Researcher: The target is an HTH arsR-type domain-containing protein from Methanobacterium, in a family known for DNA-binding transcription regulators. The binder is a nanobody. Both chains are numbered sequentially as shown.

Target: MTVVLRELLGDSTKLSVLEELIERWGEPLTVDEIASISEVPVDVARDHLRELEAIGIVVASDEKYTLNKRDERAKALQILENEEYVRIAENSLKS

Starting binder: QVQLQESGGGLVQAGGSLRLSCAASGNTFGTSRMGWYRQAPGKEREFVAAIFGDKNTVYADSVKGRFTISRDNAKNTVYLQMNSLKPEDTAVYYCASRLFDYWGQGTQVTVSS

Folding the sequences together gives this model.
């Protein structure tokens, strides 16, 4: 799974997990779903989600996690990801 | 994993309209970033429009004001409404998911003068 912010922020499993929640923009997902989509081990994804919940950028309810859309940091990351997507889309479509 | 299927292409006169659909199936998990791209014969594939999870949209300059991207999350489908079509819009139109991890097969749009 390609990380949109990779060139700006580097690769990490935490970034991969976080980008899946930004990508879904408020759709709640289980740890297993997030781990599968981000291609990260379940235990690693769980640890990242607990850390992100502890700082309030992610919220948990009924065994599912979602991005905290009210969090200004989440909004900023979403803007950054959208801008980077457009840059990549406009520059990387050469066959 | 994710399968994308475009439909709605065809032959239309200049000034006409078409609505393309992109149905997603498989491991979709709700809404995601989706985009439309096109490739005319002898040219590189180019960006047309994208819709993000927050429903924000972006368009290539060449289609602004004429094309509208939208989504129906209940059907896992993204649409491209194409109005005021021009012969230079003739291309195979592709939808793509995320950061181009998945592509559809494409649908031909032909605009005659």
């Amino acid at each position: 799974m390609t990380v949109v912010l990779r060139e700006l922020l580097g690769d990490s499993t935490k970034l991969s997990v976080l980008e899946e929640l930004i990508e879904r923009w408020g759709e709640p997902l289980t740890v297993d779903e997030i781990a599968s989509i981000s291609e990260v081990p379940v235990d690693v994804a769980r640890d990242h989600l607990r850390e992100l919940e502890a700082i309030g950028i992610v919220v948990a309810s009924d065994e599912k996690y979602t991005l905290n859309k009210r969090d200004e940091r989440a909004k900023a990351l979403q803007i950054l990801e959208n801008e980077e997507y457009v840059r990549i889309a406009e520059n990387s479509l050469k066959s | 994993q994710v399968q994308l299927q475009e439909s709605g292409g065809g032959l239309v006169q200049a000034g006409g309209s078409l609505r393309l659909s992109c149905a997603a199936s498989g491991n979709t998990f709700g809404t995601s970033r989706m985009g439309w791209y096109r490739q005319a014969p002898g040219k590189e594939r180019e960006f047309v429009a994208a819709i993000f999870g927050d429903k924000n949209t972006v368009y290539a300059d060449s289609v602004k004001g004429r094309f509208t991207i939208s989504r129906d999350n209940a059907k896992n489908t993204v649409y491209l409404q194409m109005n005021s079509l021009k012969p230079e819009d003739t291309a195979v139109y592709y939808c793509a998911s995320r950061l181009f991890d998945y592509w559809g097969q494409g649908t031909q749009v032909t605009v005659s003068s």

How does the starting design sit?

Modeller: Every pose and outcome here is an in silico prediction, based on how a model rates the interface; none is measured. In the modelled pose, the binder's Arg33 (CDR1) forms salt bridges with the target's Glu23 and Glu81, and its Arg98 (CDR3) with the target's Glu20 and Glu23. Binder Leu99 and Phe100, also in CDR3, cover a greasy patch that includes the target's Tyr85, Ile88, Ala89 and Leu93. In CDR2, Phe52 lies against the target's Asn82 and Tyr85. This design is the first baseline.

Researcher: Take F29Y, G30Y and M34I, all in CDR1. Phe29 rests on the target's Leu29, Glu33 and Ile37, Gly30 offers a backbone hydrogen bond to its Glu27, and Met34 has no steady target contact. What would you expect?

Modeller: Stronger predicted binding, so this mutant becomes the baseline. Tyr29 stays against the target's Glu33 and Ile37 and adds a hydrogen bond to that Glu33, which phenylalanine's side chain cannot make; that may help. Tyr30 only grazes the target, and Ile34 misses it.

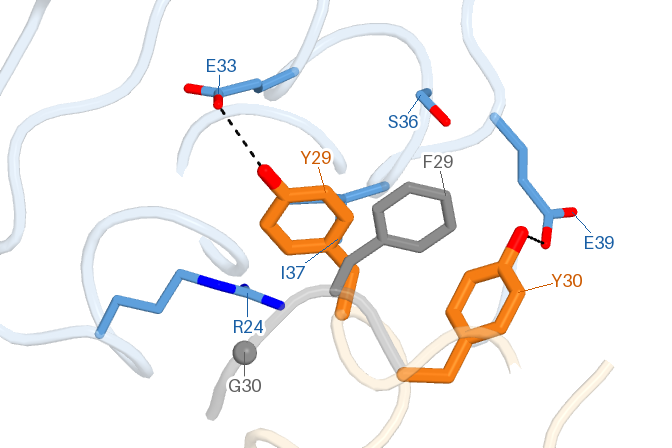
F29Y and G30Y on the binder (old side chains gray, new ones orange) near target residues Arg24, Glu33, Ser36, Ile37 and Glu39 (blue). These views use one predicted model apiece and draw its polar contacts as dashes; the text follows the consensus of the predictions, so the two can differ.

Researcher: Now Y30N and G35S in CDR1, with F100W in CDR3. Tyr30 and Gly35 make only slight contact, while Phe100 lies on the target's Tyr85, Ile88 and Ala89. Statement: this would impair recognition. True?

Modeller: True, and severely, by prediction; the baseline stands. Trp100 shifts to the target's Ser92 and Leu93, perhaps because the larger ring system fits poorly where phenylalanine sat. Ser35 gains a hydrogen bond to the target's Tyr85, and Asn30 merely brushes Arg24.

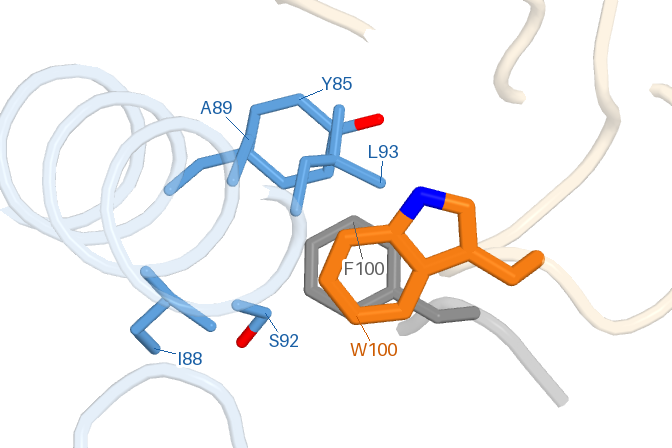
F100W beside target residues Tyr85, Ile88, Ala89, Ser92 and Leu93.

Researcher: Sort Y30S, R33L and L99N: stronger, weaker or no change? Arg33 bridges the target's Glu23 and Glu81, Leu99 in CDR3 covers its Thr2 and Tyr85, and Tyr30 does little.

Modeller: Weaker binder, by prediction, and not carried forward. Leu33 keeps the target's Tyr85 but has no charge to pair with the two glutamates, a likely cost. Asn99 scarcely reaches Thr2, and Ser30 reaches nothing steadily.

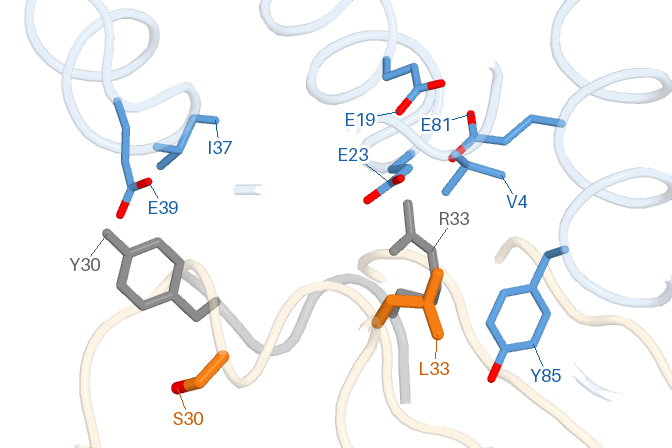
R33L and Y30S with target residues Val4, Glu19, Glu23, Ile37, Glu39, Glu81 and Tyr85.

Researcher: What is the net effect of S32A, G35A and R98Y? Ser32 in CDR1 hydrogen-bonds to the target's Glu23 and Arg24, Gly35 grazes its Tyr85, and Arg98 in CDR3 bridges its Glu20.

Modeller: A large net loss in predicted binding, leaving the baseline as it was. Tyr98 settles on the target's Thr2, but it cannot replace arginine's positive charge beside Glu20, which probably hurts. Ala32 loses the hydrogen bonds, while Ala35 gains contact with Tyr85.

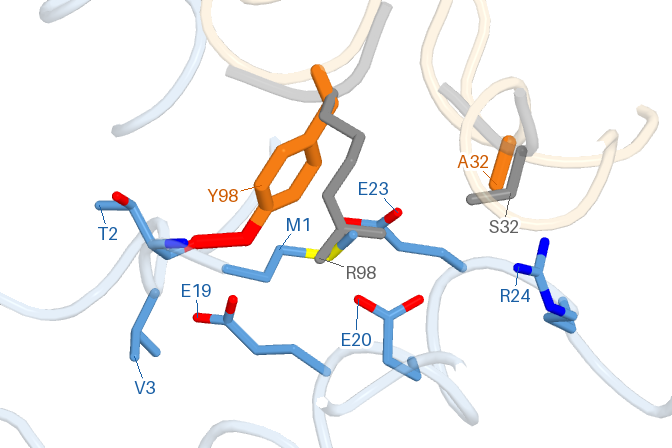
R98Y and S32A near target residues Met1, Thr2, Val3, Glu19, Glu20, Glu23 and Arg24.

Researcher: What are D54N, K55G and V58A, all in CDR2, likely to do? Asp54 and Lys55 lack steady target contacts in the baseline, and Val58 rests on the target's Asn82 and Val86.

Modeller: Likely enhance predicted binding; this mutant is the new baseline. Asn54 now lies on the target's Trp25 and Gln78 and hydrogen-bonds to the latter. Losing aspartate's negative charge may also suit this glutamate-rich surface. Gly55 stays clear of the target and Ala58 touches it less than valine did, so the separate contributions are unknown.

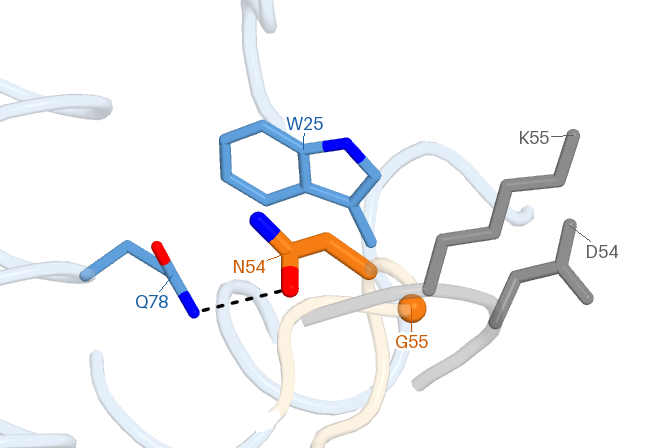
D54N and K55G by target residues Trp25 and Gln78.

Researcher: For Y30W, F52K and L99F, which direction? Tyr30 grazes the target's Ile37 and Glu39, Phe52 in CDR2 lies on its Asn82 and Tyr85, and Leu99 covers its Val4, Tyr85 and Ile88.

Modeller: Sharply downward, by prediction, so the baseline holds. Lys52 gains a salt bridge with the target's Glu81, and Trp30 rests on Ile37. Phe99, however, loses Tyr85 and Ile88, perhaps because it is bulkier than leucine.

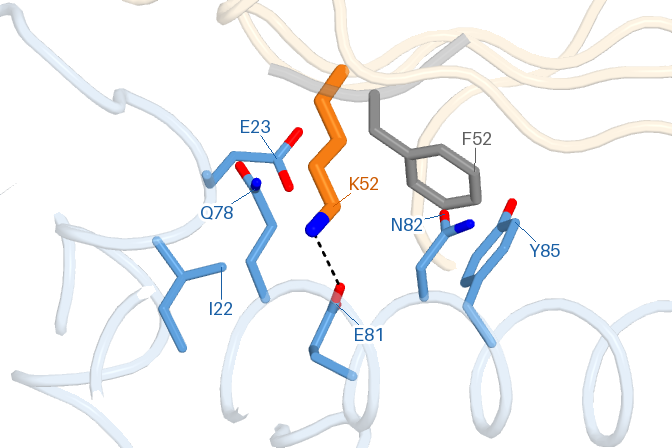
F52K among target residues Ile22, Glu23, Gln78, Glu81, Asn82 and Tyr85.

Researcher: A50L and N56Y in CDR2, plus R98V in CDR3: what would you expect? Ala50 lies on the target's Tyr85, Asn56 hydrogen-bonds to its Gln78, and Arg98 bridges its Glu20.

Modeller: Much weaker predicted binding; the baseline is kept. The model settles on no reliable pose, so new contacts can't be read. One plausible factor is that valine has no charge to offer Glu20.

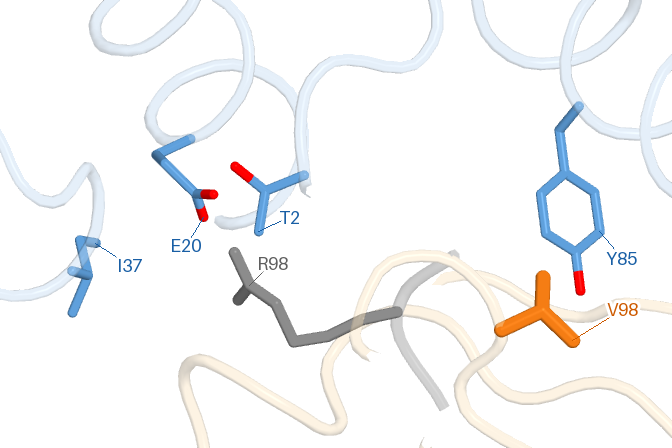
R98V, laid onto the earlier design's pose, with target residues Thr2, Glu20, Ile37 and Tyr85.

Researcher: Statement: R33H, F100L and D101G would impair recognition. True? Arg33 bridges the target's Glu23 and Glu81, Phe100 covers its Tyr85, Ile88 and Ala89, and Asp101 in CDR3 just brushes its Met1.

Modeller: Not true; predicted recognition stays about steady, and the baseline is unchanged. His33 still rests on the target's Glu23 and Tyr85 and hydrogen-bonds to Glu81. Leu100 moves to Leu93 but remains nonpolar, which may limit the damage. Gly101 makes no steady contact.

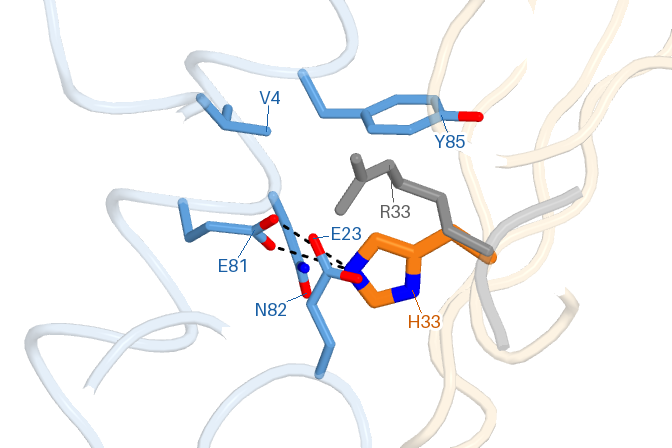
R33H beside target residues Val4, Glu23, Glu81, Asn82 and Tyr85.

Researcher: Sort Y29F, N56R and F100H into the same three bins. Tyr29 rests on the target's Arg24, Leu29 and Ile37, Asn56 hydrogen-bonds to its Gln78, and Phe100 sits on the greasy patch.

Modeller: Weaker binder, by prediction; the baseline survives. Phe29 keeps all its neighbours, and Arg56 swaps the Gln78 bond for contact with the target's Ile79. His100 only skims Ala89 and Ser92, and its greater polarity probably suits that patch poorly.

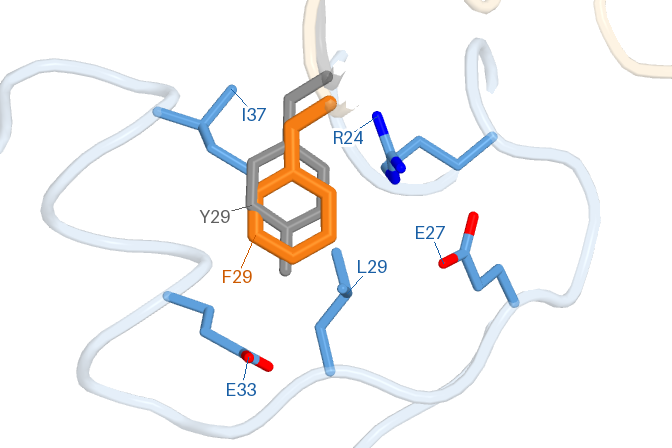
Y29F near target residues Arg24, Glu27, Leu29, Glu33 and Ile37.

Researcher: What is the net effect of S32R, G35A and L99F? Ser32 brushes the target's Glu23 and Arg24, Gly35 its Tyr85, and Leu99 covers its Val4, Tyr85 and Ile88.

Modeller: A net loss in predicted binding, so nothing carries over. Arg32 bridges the target's Glu27 but also sits near Arg24, where like charges may repel. Ala35 gains contact with Tyr85, just as Phe99 loses it.

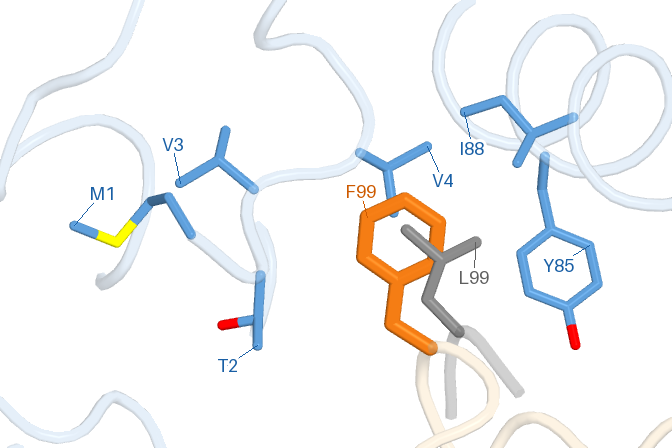
L99F with target residues Met1, Thr2, Val3, Val4, Tyr85 and Ile88.

Researcher: What are F52V, G53Y and L99N likely to do? Phe52 lies on the target's Asn82 and Tyr85, Gly53 in CDR2 grazes its Glu23 and Trp25, and Leu99 covers its Val4, Tyr85 and Ile88.

Modeller: Likely diminish predicted binding, and by a lot; the baseline remains. Asn99 has no steady contact, as might follow from placing a polar side chain against a greasy surface. Val52 moves to the target's Glu23, and Tyr53 rests on Arg24 and Glu27.

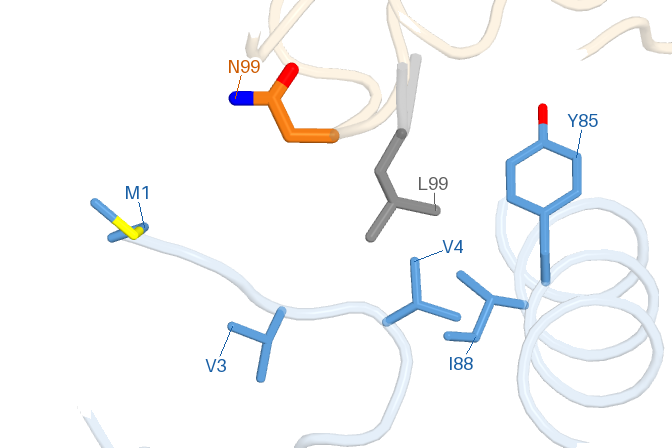
L99N by target residues Met1, Val3, Val4, Tyr85 and Ile88.

Researcher: Which direction for Y30A, F52L and F100Y? Tyr30 grazes the target's Ile37 and Glu39, Phe52 lies on its Asn82 and Tyr85, and Phe100 on its Tyr85, Ile88 and Ala89.

Modeller: Steeply downward, by prediction, and the baseline stays. Tyr100 hydrogen-bonds to the backbone of the target's Ile88 but loses Tyr85 and Ala89; its added polarity may be unwelcome there. Leu52 keeps only Asn82, and Ala30 makes no steady contact.

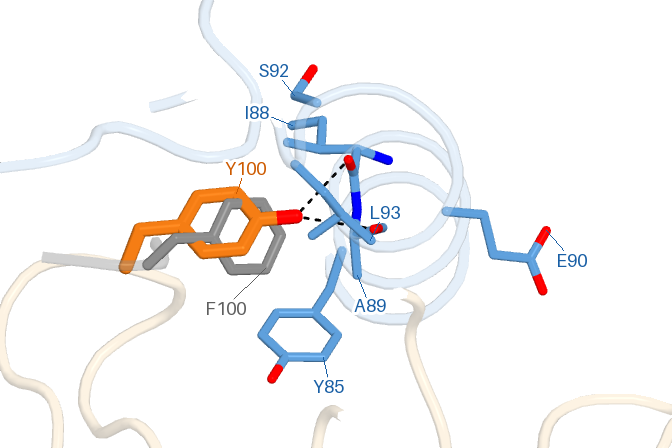
F100Y among target residues Tyr85, Ile88, Ala89, Glu90, Ser92 and Leu93.

Researcher: What would you expect from S32E, N56S and R98Y? Ser32 brushes the target's Glu23 and Arg24, Asn56 hydrogen-bonds to its Gln78, and Arg98 bridges its Glu20.

Modeller: Far weaker predicted binding, with no change of baseline. Glu32 bridges the target's Arg24 yet crowds Glu23 and Glu27, so like-charge repulsion is a likely penalty. Tyr98 rests on Thr2 without the Glu20 bridge, and Ser56 bonds to Asn82 instead.

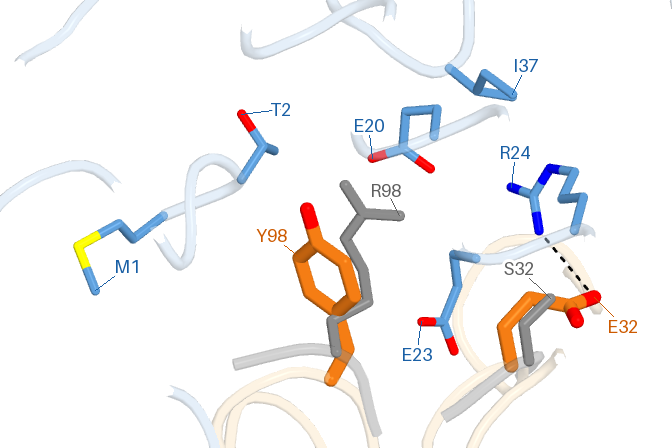
R98Y and S32E near target residues Met1, Thr2, Glu20, Glu23, Arg24 and Ile37.

Researcher: Statement: Y29E, Y30F and F100E would impair recognition. True? Tyr29 rests on the target's Arg24, Leu29 and Ile37, Tyr30 does little, and Phe100 covers the greasy patch.

Modeller: True, strongly so in the prediction; the baseline is retained. Glu100 merely grazes the target's Ser92, and a negative charge is probably a poor match for that patch. Glu29 scarcely touches Arg24, and Phe30 finds no steady partner.

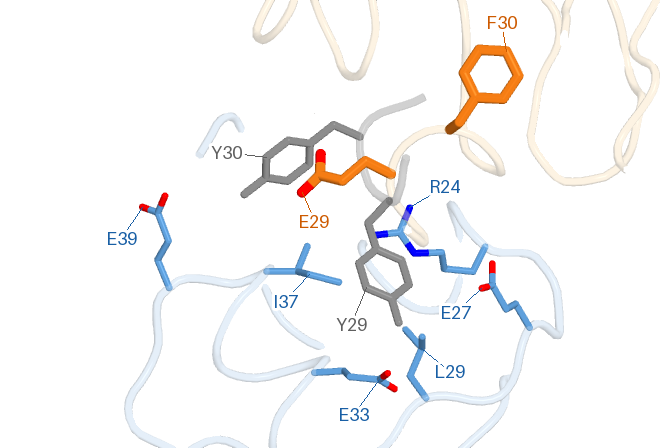
Y29E and Y30F with target residues Arg24, Glu27, Leu29, Glu33, Ile37 and Glu39.

Researcher: Sort Y30L, R33K and F52S. Tyr30 grazes the target's Ile37 and Glu39, Arg33 bridges its Glu23 and Glu81, and Phe52 lies on its Asn82 and Tyr85.

Modeller: No real change, by prediction, so the baseline isn't replaced. Lys33 keeps a positive charge and the bridge to the target's Glu81, which may preserve much of arginine's role. Ser52 only brushes Glu23 and Asn82, and Leu30 contributes little.

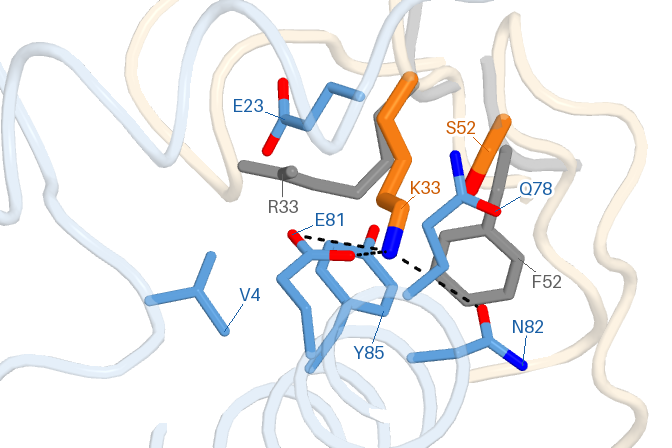
R33K and F52S beside target residues Val4, Glu23, Gln78, Glu81, Asn82 and Tyr85.

Researcher: What is the net effect of T28P, S32Y and F52L? Thr28 in CDR1 brushes the target's Arg24, Ser32 its Glu23 and Arg24, and Phe52 lies on its Asn82 and Tyr85.

Modeller: A large net loss in predicted binding; the baseline stands. The replaced positions don't explain it: Tyr32 gains contact with the target's Arg24 and a hydrogen bond to Glu27, and Leu52 keeps both neighbours. Pro28 loses only a slight touch.

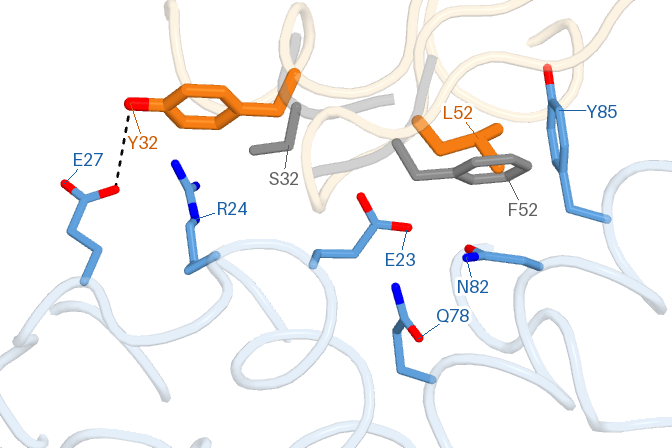
F52L and S32Y by target residues Glu23, Arg24, Glu27, Gln78, Asn82 and Tyr85.

Researcher: What are S32P, N56S and D101Q likely to do? Ser32 brushes the target's Glu23 and Arg24, Asn56 hydrogen-bonds to its Gln78, and Asp101 grazes its Met1.

Modeller: Likely enhance predicted binding; this mutant becomes the baseline. Pro32 rests on the target's Glu23 and Arg24, perhaps helped by being uncharged between opposite charges. Ser56 bonds to both Gln78 and Asn82, and Gln101 just touches Thr2. Nothing isolates any one replacement.

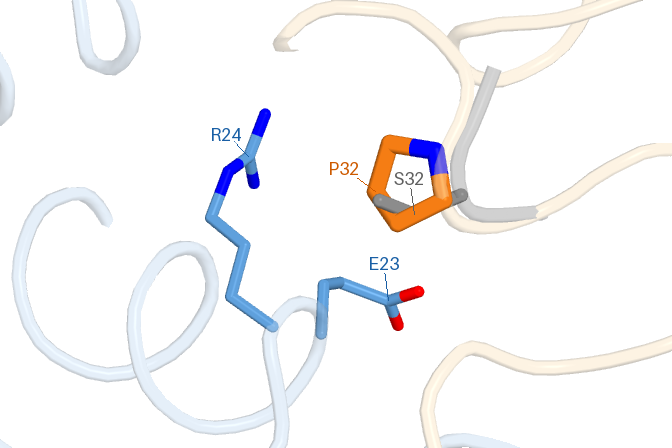
S32P near target residues Glu23 and Arg24.

Researcher: Which design ends up best overall?

Modeller: That latest mutant, predicted to bind far more strongly than the start. It carries F29Y, G30Y, S32P, M34I, D54N, K55G, N56S, V58A and D101Q.

Final binder: QVQLQESGGGLVQAGGSLRLSCAASGNTYYTPRIGWYRQAPGKEREFVAAIFGNGSTAYADSVKGRFTISRDNAKNTVYLQMNSLKPEDTAVYYCASRLFQYWGQGTQVTVSS

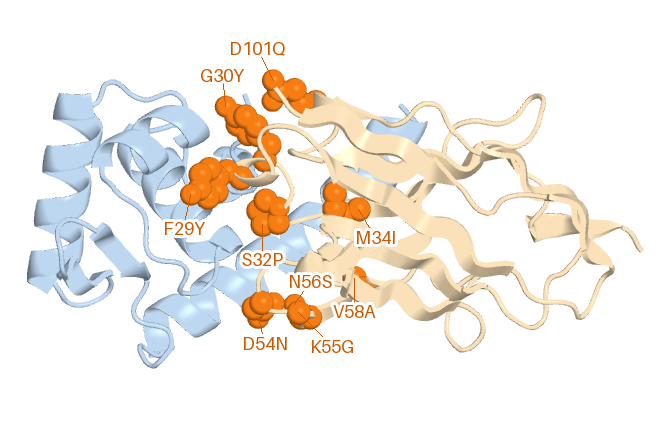
The whole final complex, target pale blue and binder pale orange, with side chains that differ from the start as orange spheres.

Researcher: So what does this target want from a binder?

Modeller: The predictions favor positive charge facing the target's acidic residues. At binder position 33, arginine serves Glu23 and Glu81; histidine and lysine appear in mutants that hold steady, leucine in one that weakens. At 98, arginine pairs with Glu20, and every mutant with tyrosine or valine there fares far worse.

The greasy patch calls for nonpolar side chains of the right size. Leu99 is best left alone: asparagine and phenylalanine each appear only in weaker mutants. At 100, phenylalanine is favored and leucine may be tolerated, while tryptophan, tyrosine, histidine and glutamate all accompany losses.

Around the edge, Tyr29 and Asn54 look useful, as does an uncharged residue at 32, though proline is the only replacement there found in a stronger mutant. Position 56 suits a small polar residue that can reach Gln78, but serine also appears in a much weaker mutant. Position 52 is unclear: lysine, valine and leucine accompany large losses, yet serine sits in a mutant that holds steady.

What to avoid is polarity or extra bulk in the greasy patch, lost positive charge at 33 or 98, and added negative charge near the target's glutamates. Since the replacements always came in groups, these are leanings, not proven single effects.